Binder variants against the flagellar FliJ protein

The target is the flagellar FliJ protein: MKDLKPLIRLHQREVDERRRALATARERLEELRAQRQRFEEQVVAEKRVAGSDPTMAGLTYHGFAKQVIQRREQFERGDAMLQAEVARAEEAVTEAFRELKKFEQVQEQRDLAAKEARRRRETQMFDEVASIRFSRQQGEEEAG

The starting design is an 89-residue minibinder: SRAIRRAKEVIRSARELKRNAPPGNIMAIRGSAYIDTQASRTLRRLQAIRELLREDPENAEIIAALLEKEERKAERALDELEAYLRSLQ

Modelled complex:
Amino acid sequence: MKDLKPLIRLHQREVDERRRALATARERLEELRAQRQRFEEQVVAEKRVAGSDPTMAGLTYHGFAKQVIQRREQFERGDAMLQAEVARAEEAVTEAFRELKKFEQVQEQRDLAAKEARRRRETQMFDEVASIRFSRQQGEEEAG
Amino acid sequence: SRAIRRAKEVIRSARELKRNAPPGNIMAIRGSAYIDTQASRTLRRLQAIRELLREDPENAEIIAALLEKEERKAERALDELEAYLRSLQ
Repeated sequence: MKDLKPLIRLHQREVDERRRALATARERLEELRAQRQRFEEQVVAEKRVAGSDPTMAGLTYHGFAKQVIQRREQFERGDAMLQAEVARAEEAVTEAFRELKKFEQVQEQRDLAAKEARRRRETQMFDEVASIRFSRQQGEEEAG
Repeated sequence: SRAIRRAKEVIRSARELKRNAPPGNIMAIRGSAYIDTQASRTLRRLQAIRELLREDPENAEIIAALLEKEERKAERALDELEAYLRSLQ
């Protein structure tokens, strides 16, 4: 009896691939957030240095502030993109897993049907043997 | 297959966009990488199903139905990826 194991393996590979893609997307988001945190720590450290040297504060603050604003905007855009990627990857894993379960349920139904069919054939075989014995006995008695 | 041809074309276009993107255009670089990844996954999935169709004749009807379904899903996904690709240019 043929089974659906090749199809189940195909779908298991899809689930595994989508899980790996989700893990990668999550790692990228975490890396971005770690970079953002390190950047904000640099901003604090740079402000402390500028505050301890008033002459340097006046000369460099405008360029520094502009860079901070631009970098924060870059982090915000990247974070939004990666969050959307993670959300799509999560949906992809869920969909792939649901498809896998559909085929697993069909295979379970086929296995049950095969078990029932085997049970019926065994019953028919016993009935056939009994019928052959009865017919042989009847023919011997009639001939006799 | 039309879906496989389209996926290959989207991949090529995404890679060309990435190569031609100005330095500092983070959206084009990031978006083209995303498009490449998604279209490549779609291509690999369709190719795997086609290979299974050849390898498993006992389930050919079921696999062919799956392939047809997956090709329709791929076409819709590629429509979205093409629109995204255009928005990055």

All structures and outcomes here are computed rather than measured, with each effect judged by comparing predicted interfaces.

Trial 1 changes the binder's arginine 45 to tryptophan and isoleucine 63 to leucine, and computed binding drops sharply. In the starting design, Arg45 on helix 2 forms a salt bridge with target Glu14 while lying near the like charge of target Arg18. Ile63, on helix 3, rests against target Leu7. The variant cannot be placed reliably on the target, so its new contacts are unknown.

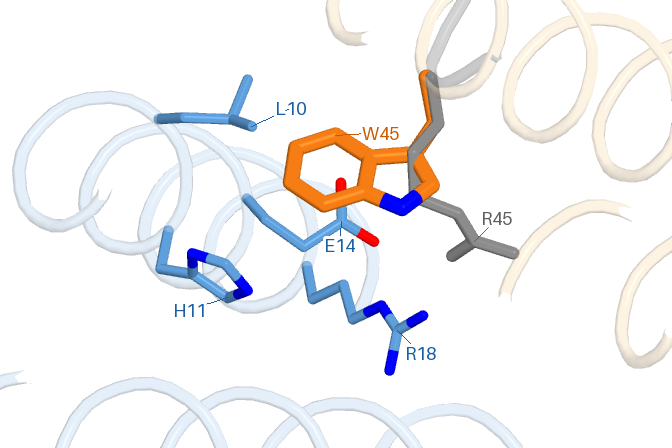
Arginine 45 (gray) to tryptophan (orange), overlaid on the earlier pose, with target Leu10, His11, Glu14 and Arg18 in blue. Throughout, dashed lines are the polar contacts of just the one model drawn; some don't hold up in repeat predictions, and the text doesn't count them.

Trial 2 changes arginine 45 to methionine and isoleucine 62 to glutamate. The modelled interaction gets much weaker. Methionine cannot keep the salt bridge to target Glu14, and glutamate puts a charge where Ile62, on helix 3, grazes target Leu4, Leu7, Phe103 and Arg110. Those mostly nonpolar neighbours may suit it poorly, but either change could be responsible.

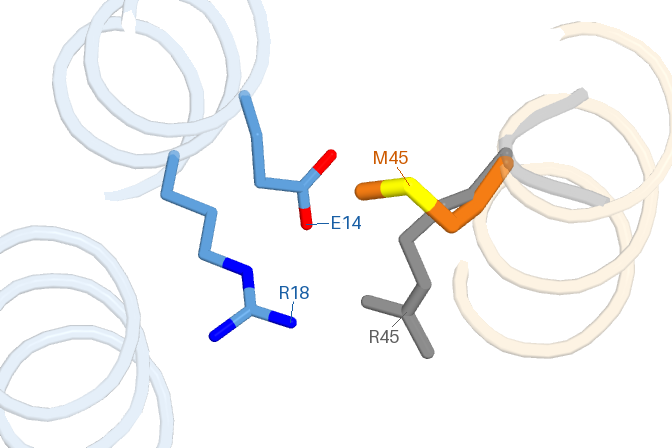
Arginine 45 to methionine, overlaid on the earlier pose beside target Glu14 and Arg18.

Trial 3 changes arginine 30 to methionine and isoleucine 62 to alanine, and computed binding goes down. Replacing Arg30 on helix 2 should ease repulsion from target Arg28, while alanine shortens a side chain with only glancing target contacts. The binding geometry is uncertain, and the old contacts do not readily explain the loss.

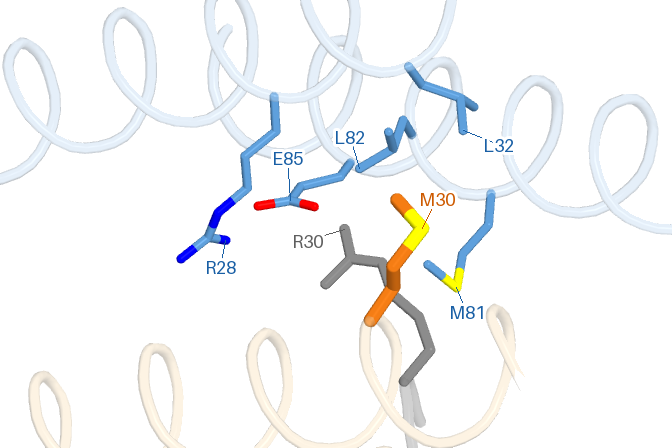
Arginine 30 to methionine, with target Arg28, Leu32, Met81, Leu82 and Glu85.

Trial 4, arginine 41 to isoleucine with arginine 45 to methionine, gives a large predicted loss. These arginines sit a turn apart on helix 2, and both pair with target Glu14. Losing both salt bridges may cost more than is gained by removing positive charge near target Arg18.

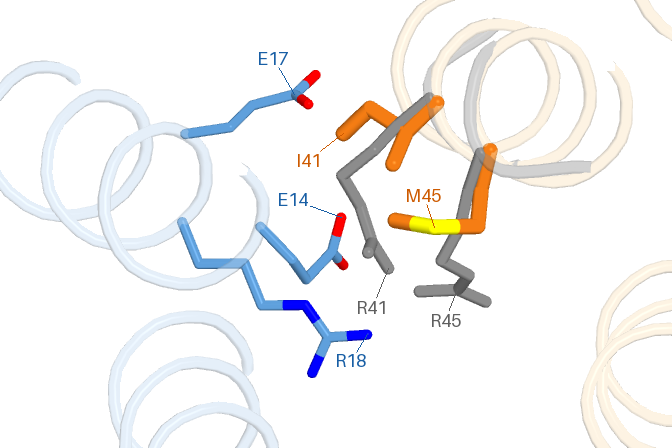
Arginine 41 to isoleucine and arginine 45 to methionine, overlaid on the earlier pose near target Glu14, Glu17 and Arg18.

Trial 5 changes arginine 45 to lysine and glutamate 58 to glutamine. This variant is expected to be a much weaker binder. Lysine keeps the charge that pairs with target Glu14 but has less reach, and glutamine neutralizes a loop residue lying against target Lys2. Conservative as both changes are, no dependable arrangement of the complex emerges.

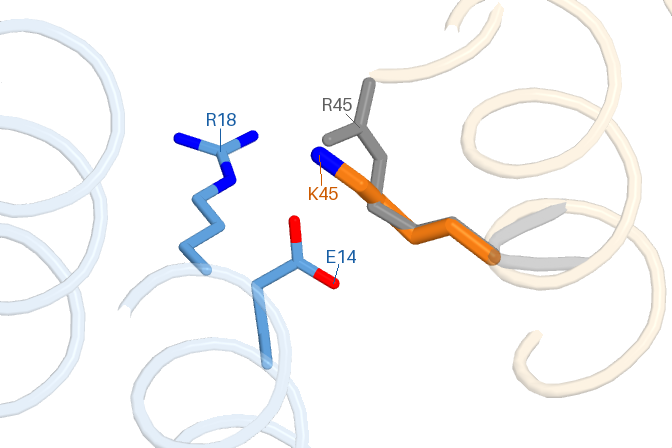
Arginine 45 to lysine, overlaid on the earlier pose with target Glu14 and Arg18.

In trial 6, tyrosine 34 to tryptophan and leucine 52 to histidine make the modelled interaction far weaker. Along helix 2, Tyr34 lies against target Glu85, and Leu52 against target Pro6 and Leu7. Polar histidine may be a poor match for that nonpolar pair, or the larger tryptophan may not fit.

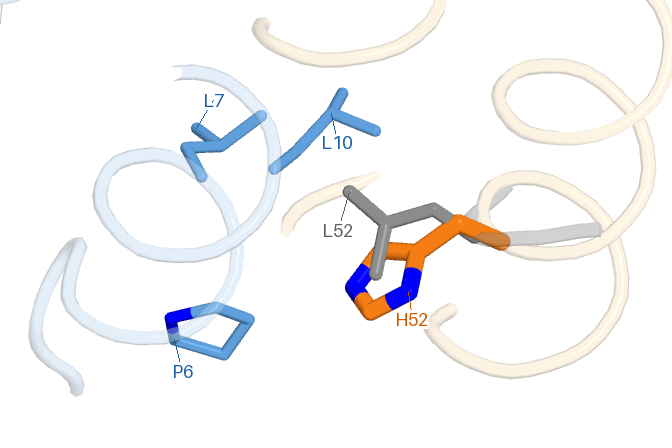
Leucine 52 to histidine, overlaid on the earlier pose by target Pro6, Leu7 and Leu10.

Trial 7 changes methionine 27 to alanine and asparagine 59 to serine, and computed binding falls steeply. Met27 on helix 2 touches target Met81, while Asn59 in the loop hydrogen-bonds to the backbone of target Asp3. Both replacements are shorter and may fail to reach those partners.

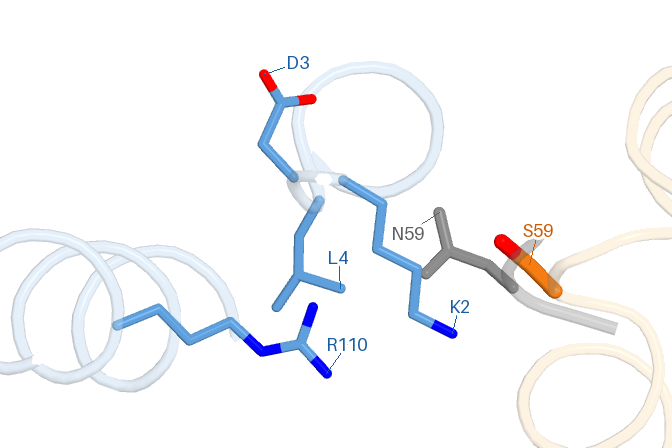
Asparagine 59 to serine, overlaid on the earlier pose among target Lys2, Asp3, Leu4 and Arg110.

Trial 8 combines arginine 44 to asparagine with asparagine 59 to valine. The predicted loss is large. Neutral asparagine cannot reproduce the salt bridge from Arg44 on helix 2 to target Glu17, and valine's side chain cannot hydrogen-bond to the backbone of target Asp3. Two polar links are probably lost together.

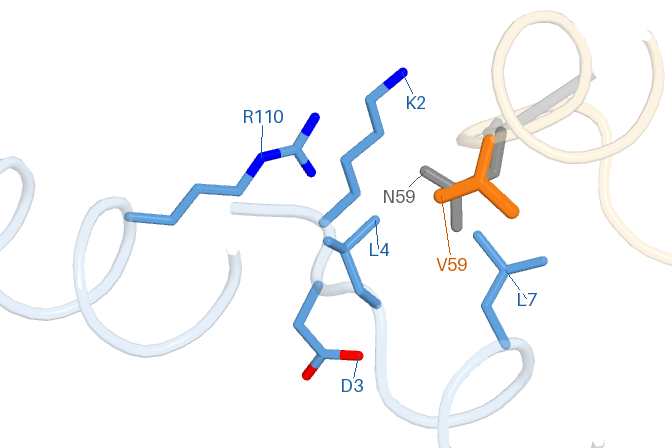
Asparagine 59 to valine, overlaid on the earlier pose near target Lys2, Asp3 and Leu4.

Trial 9 changes glutamate 58 to glutamine and lysine 69 to asparagine, and the modelled interaction weakens greatly. Glu58 lies against target Lys2, and Lys69 on helix 3 forms a salt bridge with target Glu99. Each change removes a charge opposite to its target neighbour's, which plausibly reduces attraction.

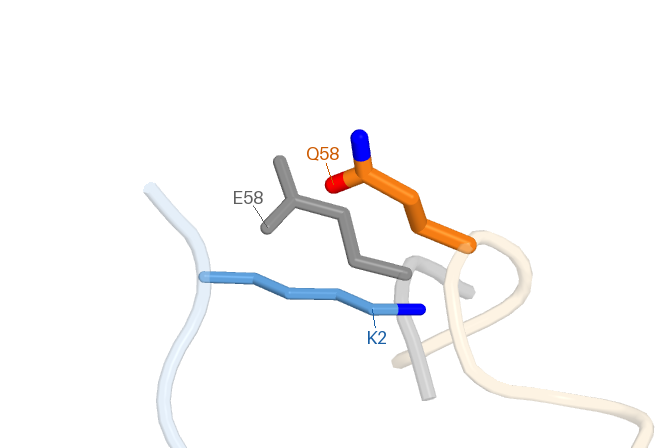
Glutamate 58 to glutamine, overlaid on the earlier pose next to target Lys2.

Trial 10 changes arginine 45 to tyrosine and leucine 52 to threonine. Computed binding goes far down. Tyrosine gives up the ion pair with target Glu14, while threonine offers target Pro6 and Leu7 less nonpolar surface than leucine does. The effect of a ring at position 45 cannot be separated from that of losing Leu52.

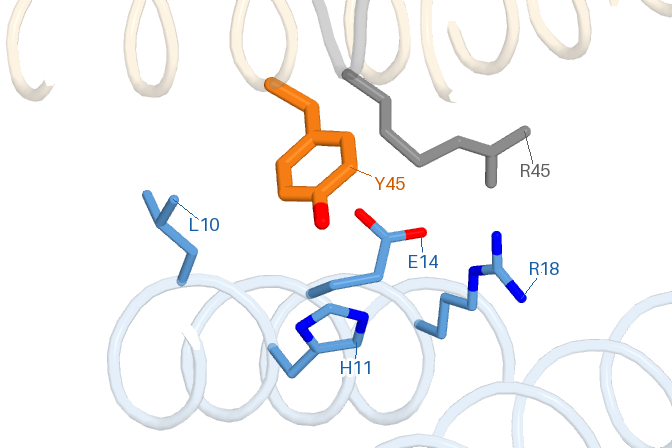
Arginine 45 to tyrosine, with target Leu10, His11, Glu14 and Arg18.

With leucine 66 to alanine and lysine 73 to leucine, the trial 11 variant is expected to be a far weaker binder. On helix 3, Leu66 sits against target His11, and Lys73 only brushes target Glu95. Alanine may leave a gap at the histidine, and leucine would forgo any attraction to the glutamate.

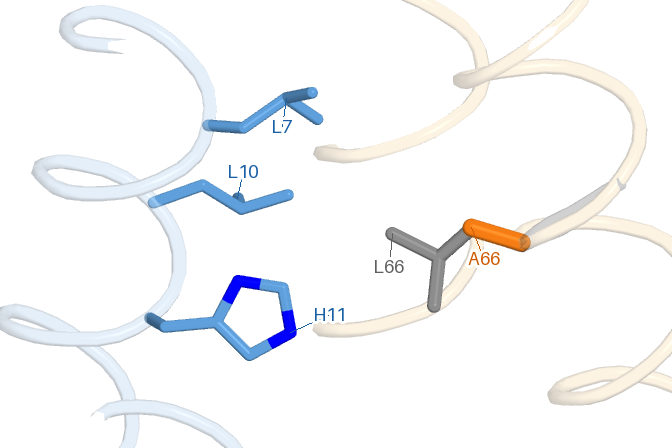
Leucine 66 to alanine, overlaid on the earlier pose facing target Leu7, Leu10 and His11.

Trial 12, glutamate 58 to glutamine with lysine 73 to tyrosine, brings a large predicted loss. The binder sheds complementary charges beside target Lys2 and Glu95. Neither formed a salt bridge in the running best, so the contacts hardly account for the size of the drop.

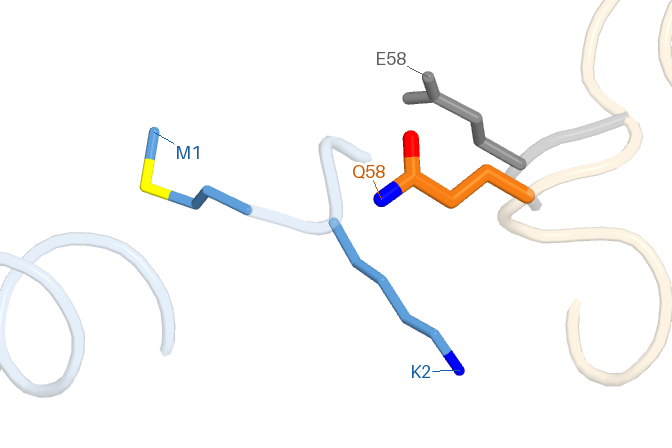
Glutamate 58 to glutamine, with target Met1 and Lys2.

Trial 13 changes aspartate 56 to isoleucine and glutamate 58 to glutamine, and the modelled interaction gets much weaker. Asp56 has no consistent target partner, though replacing it could reshape the loop that meets target Lys2 and Asp3. Every variant with Gln58 so far has lost, but always alongside another change.

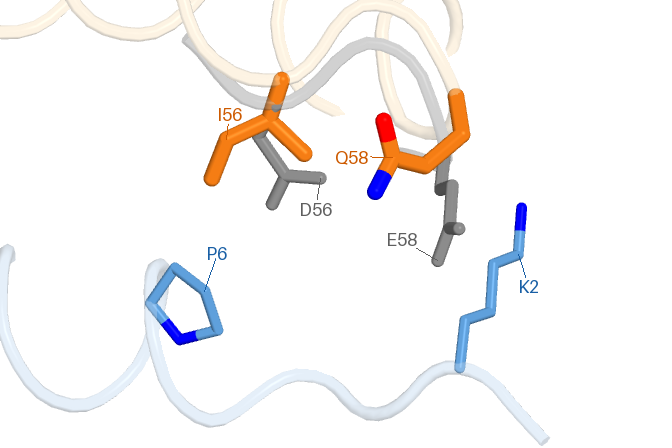
Aspartate 56 to isoleucine and glutamate 58 to glutamine, overlaid on the earlier pose with target Lys2 and Pro6.

Trial 14 changes aspartate 56 to phenylalanine and lysine 73 to tyrosine. Computed binding declines sharply. Both changes trade a charge for an aromatic ring at positions with little or no target contact, so lost contacts do not explain this result.

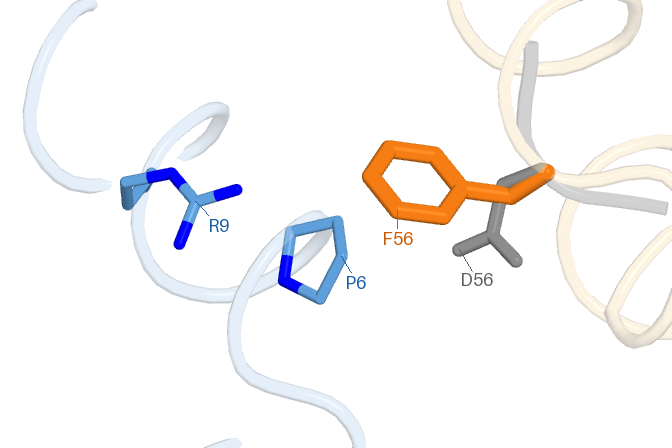
Aspartate 56 to phenylalanine, overlaid on the earlier pose near target Pro6 and Arg9.

Trial 15 changes leucine 52 to valine and lysine 69 to arginine, for a large predicted loss that leaves the starting design as the running best. Valine is shorter than leucine and less suited to a helix, so it may cover target Pro6 and Leu7 poorly. Arginine keeps the charge facing target Glu99, but the variant's placement is too uncertain to confirm either contact.

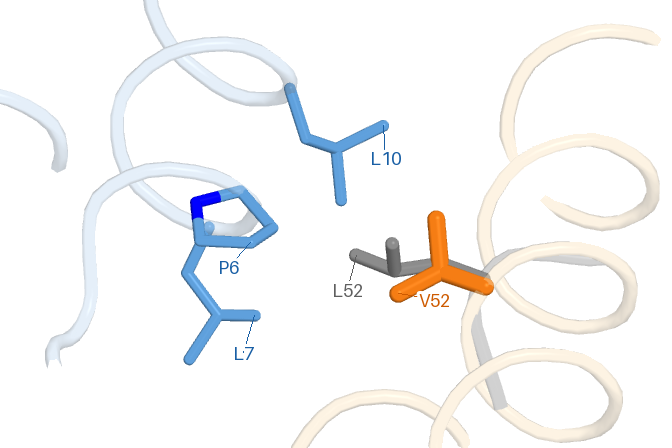
Leucine 52 to valine, overlaid on the earlier pose beside target Pro6, Leu7 and Leu10.

Trial 16 changes arginine 45 to phenylalanine and alanine 48 to arginine. The modelled interaction gets much stronger. Phe45 gives up the salt bridge to target Glu14 and instead lies against that residue and target Leu10, taking a positive charge away from target Arg18. One turn along helix 2, Ala48 scarcely reached target Leu10, whereas Arg48 extends across target Leu10 and Arg13 and forms a salt bridge with target Glu17.

The added packing and new ion pair seem to outweigh the like charge of target Arg13. Neither change is tested alone, and tryptophan and tyrosine at position 45 lost in other pairings, so a ring there is no guarantee. Both changes are carried forward in the new running best.

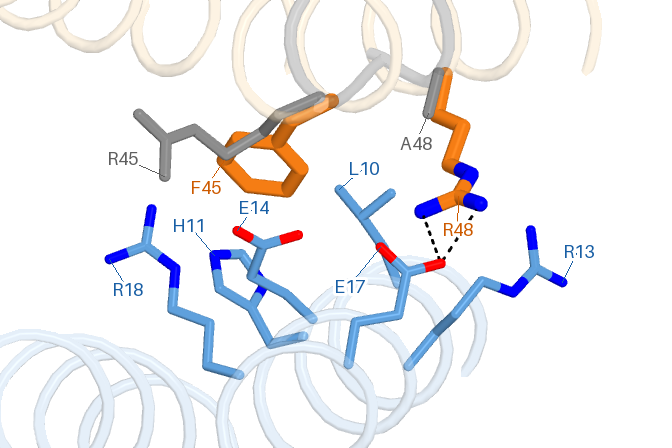
Arginine 45 to phenylalanine and alanine 48 to arginine, with target Leu10, Arg13, Glu14, Glu17 and Arg18.

Trial 17 changes arginine 41 to isoleucine and lysine 69 to arginine, and computed binding goes up. In the running best, Arg41 lies against target Glu17 and Arg18, its salt bridge now going to Glu17. Ile41 keeps the packing on both without the charge, which may suit a spot beside a target arginine. Arg69 retains the bridge to target Glu99 and lacks Lys69's close approach to target Lys102. Elsewhere, binder Gln38 gains a hydrogen bond to target Arg18, and binder Met27 gains contact with target Arg77 and Gly78.

Each change appeared earlier in a losing pair, in trials 4 and 15, which suggests that the accompanying residues matter. Their separate contributions are unknown, and both are kept in the running best.

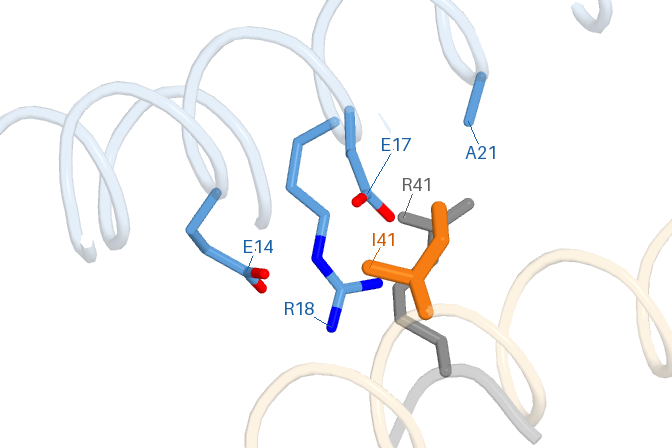
Arginine 41 to isoleucine, with target Glu14, Glu17, Arg18 and Ala21.

Trial 18 changes arginine 69 to glutamate and tyrosine 84 to methionine. The result is expected to be a much weaker binder than the running best. Glutamate replaces the salt bridge to target Glu99 with a probable repulsion. Tyr84 on helix 3 rests on target Met81 and Glu85 and hydrogen-bonds to the latter, a bond methionine cannot donate. Either change could explain the loss, and neither is kept.

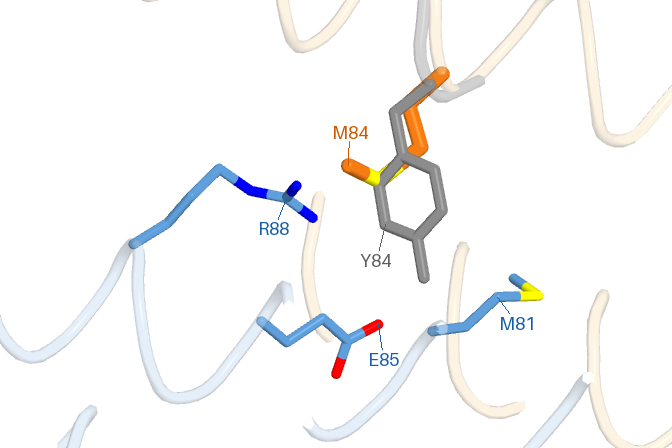
Tyrosine 84 to methionine, overlaid on the earlier pose with target Met81, Glu85 and Arg88.

The best design overall comes from trial 17, carries Ile41, Phe45, Arg48 and Arg69, and is predicted to bind far more strongly than the start, with a confidently modelled interface: SRAIRRAKEVIRSARELKRNAPPGNIMAIRGSAYIDTQASITLRFLQRIRELLREDPENAEIIAALLEREERKAERALDELEAYLRSLQ

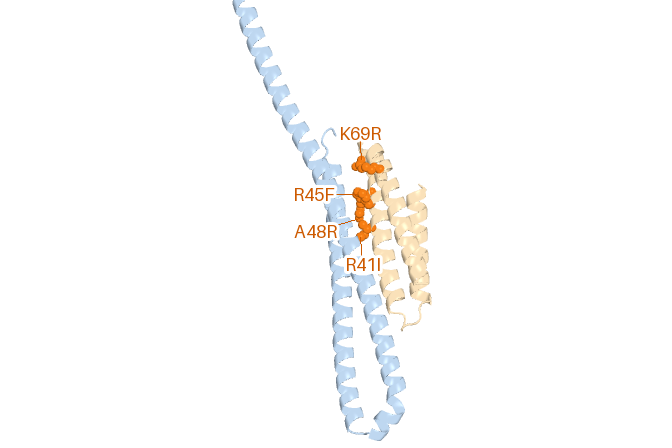
The final complex, with the target in pale blue, the binder in pale orange and the side chains that differ from the start as orange spheres.

Against FliJ, the predictions favor nonpolar side chains along the target's stretch from Pro6 to Arg18. Binder Leu52 and Ile63 cover target Leu7, Phe45 and Ile49 cover target Leu10, Leu66 meets target His11, and Ile41 lies on target Glu17 and Arg18. Around this patch they favor long, positive side chains facing acids: Arg44 and Arg48 at target Glu17, Arg69 at target Glu99 and Lys73 at target Glu95. Target Arg18 takes neutral hydrogen-bonding partners, binder Gln38 and Thr42. At one end, the binder's polar Glu58 and Asn59 bond to the backbone of target Lys2 and Asp3. At the other, its bulky Met27, Tyr34 and Tyr84 cover the surface around target Met81 and Glu85.

The predictions disfavor shorter or more polar residues at binder position 52, loss of the positive charge at 69 or 73, and replacement of the loop's Asp56, Glu58 or Asn59. Because all changes came in pairs and no losing variant gave a trustworthy pose, these cautions are inferences about each position.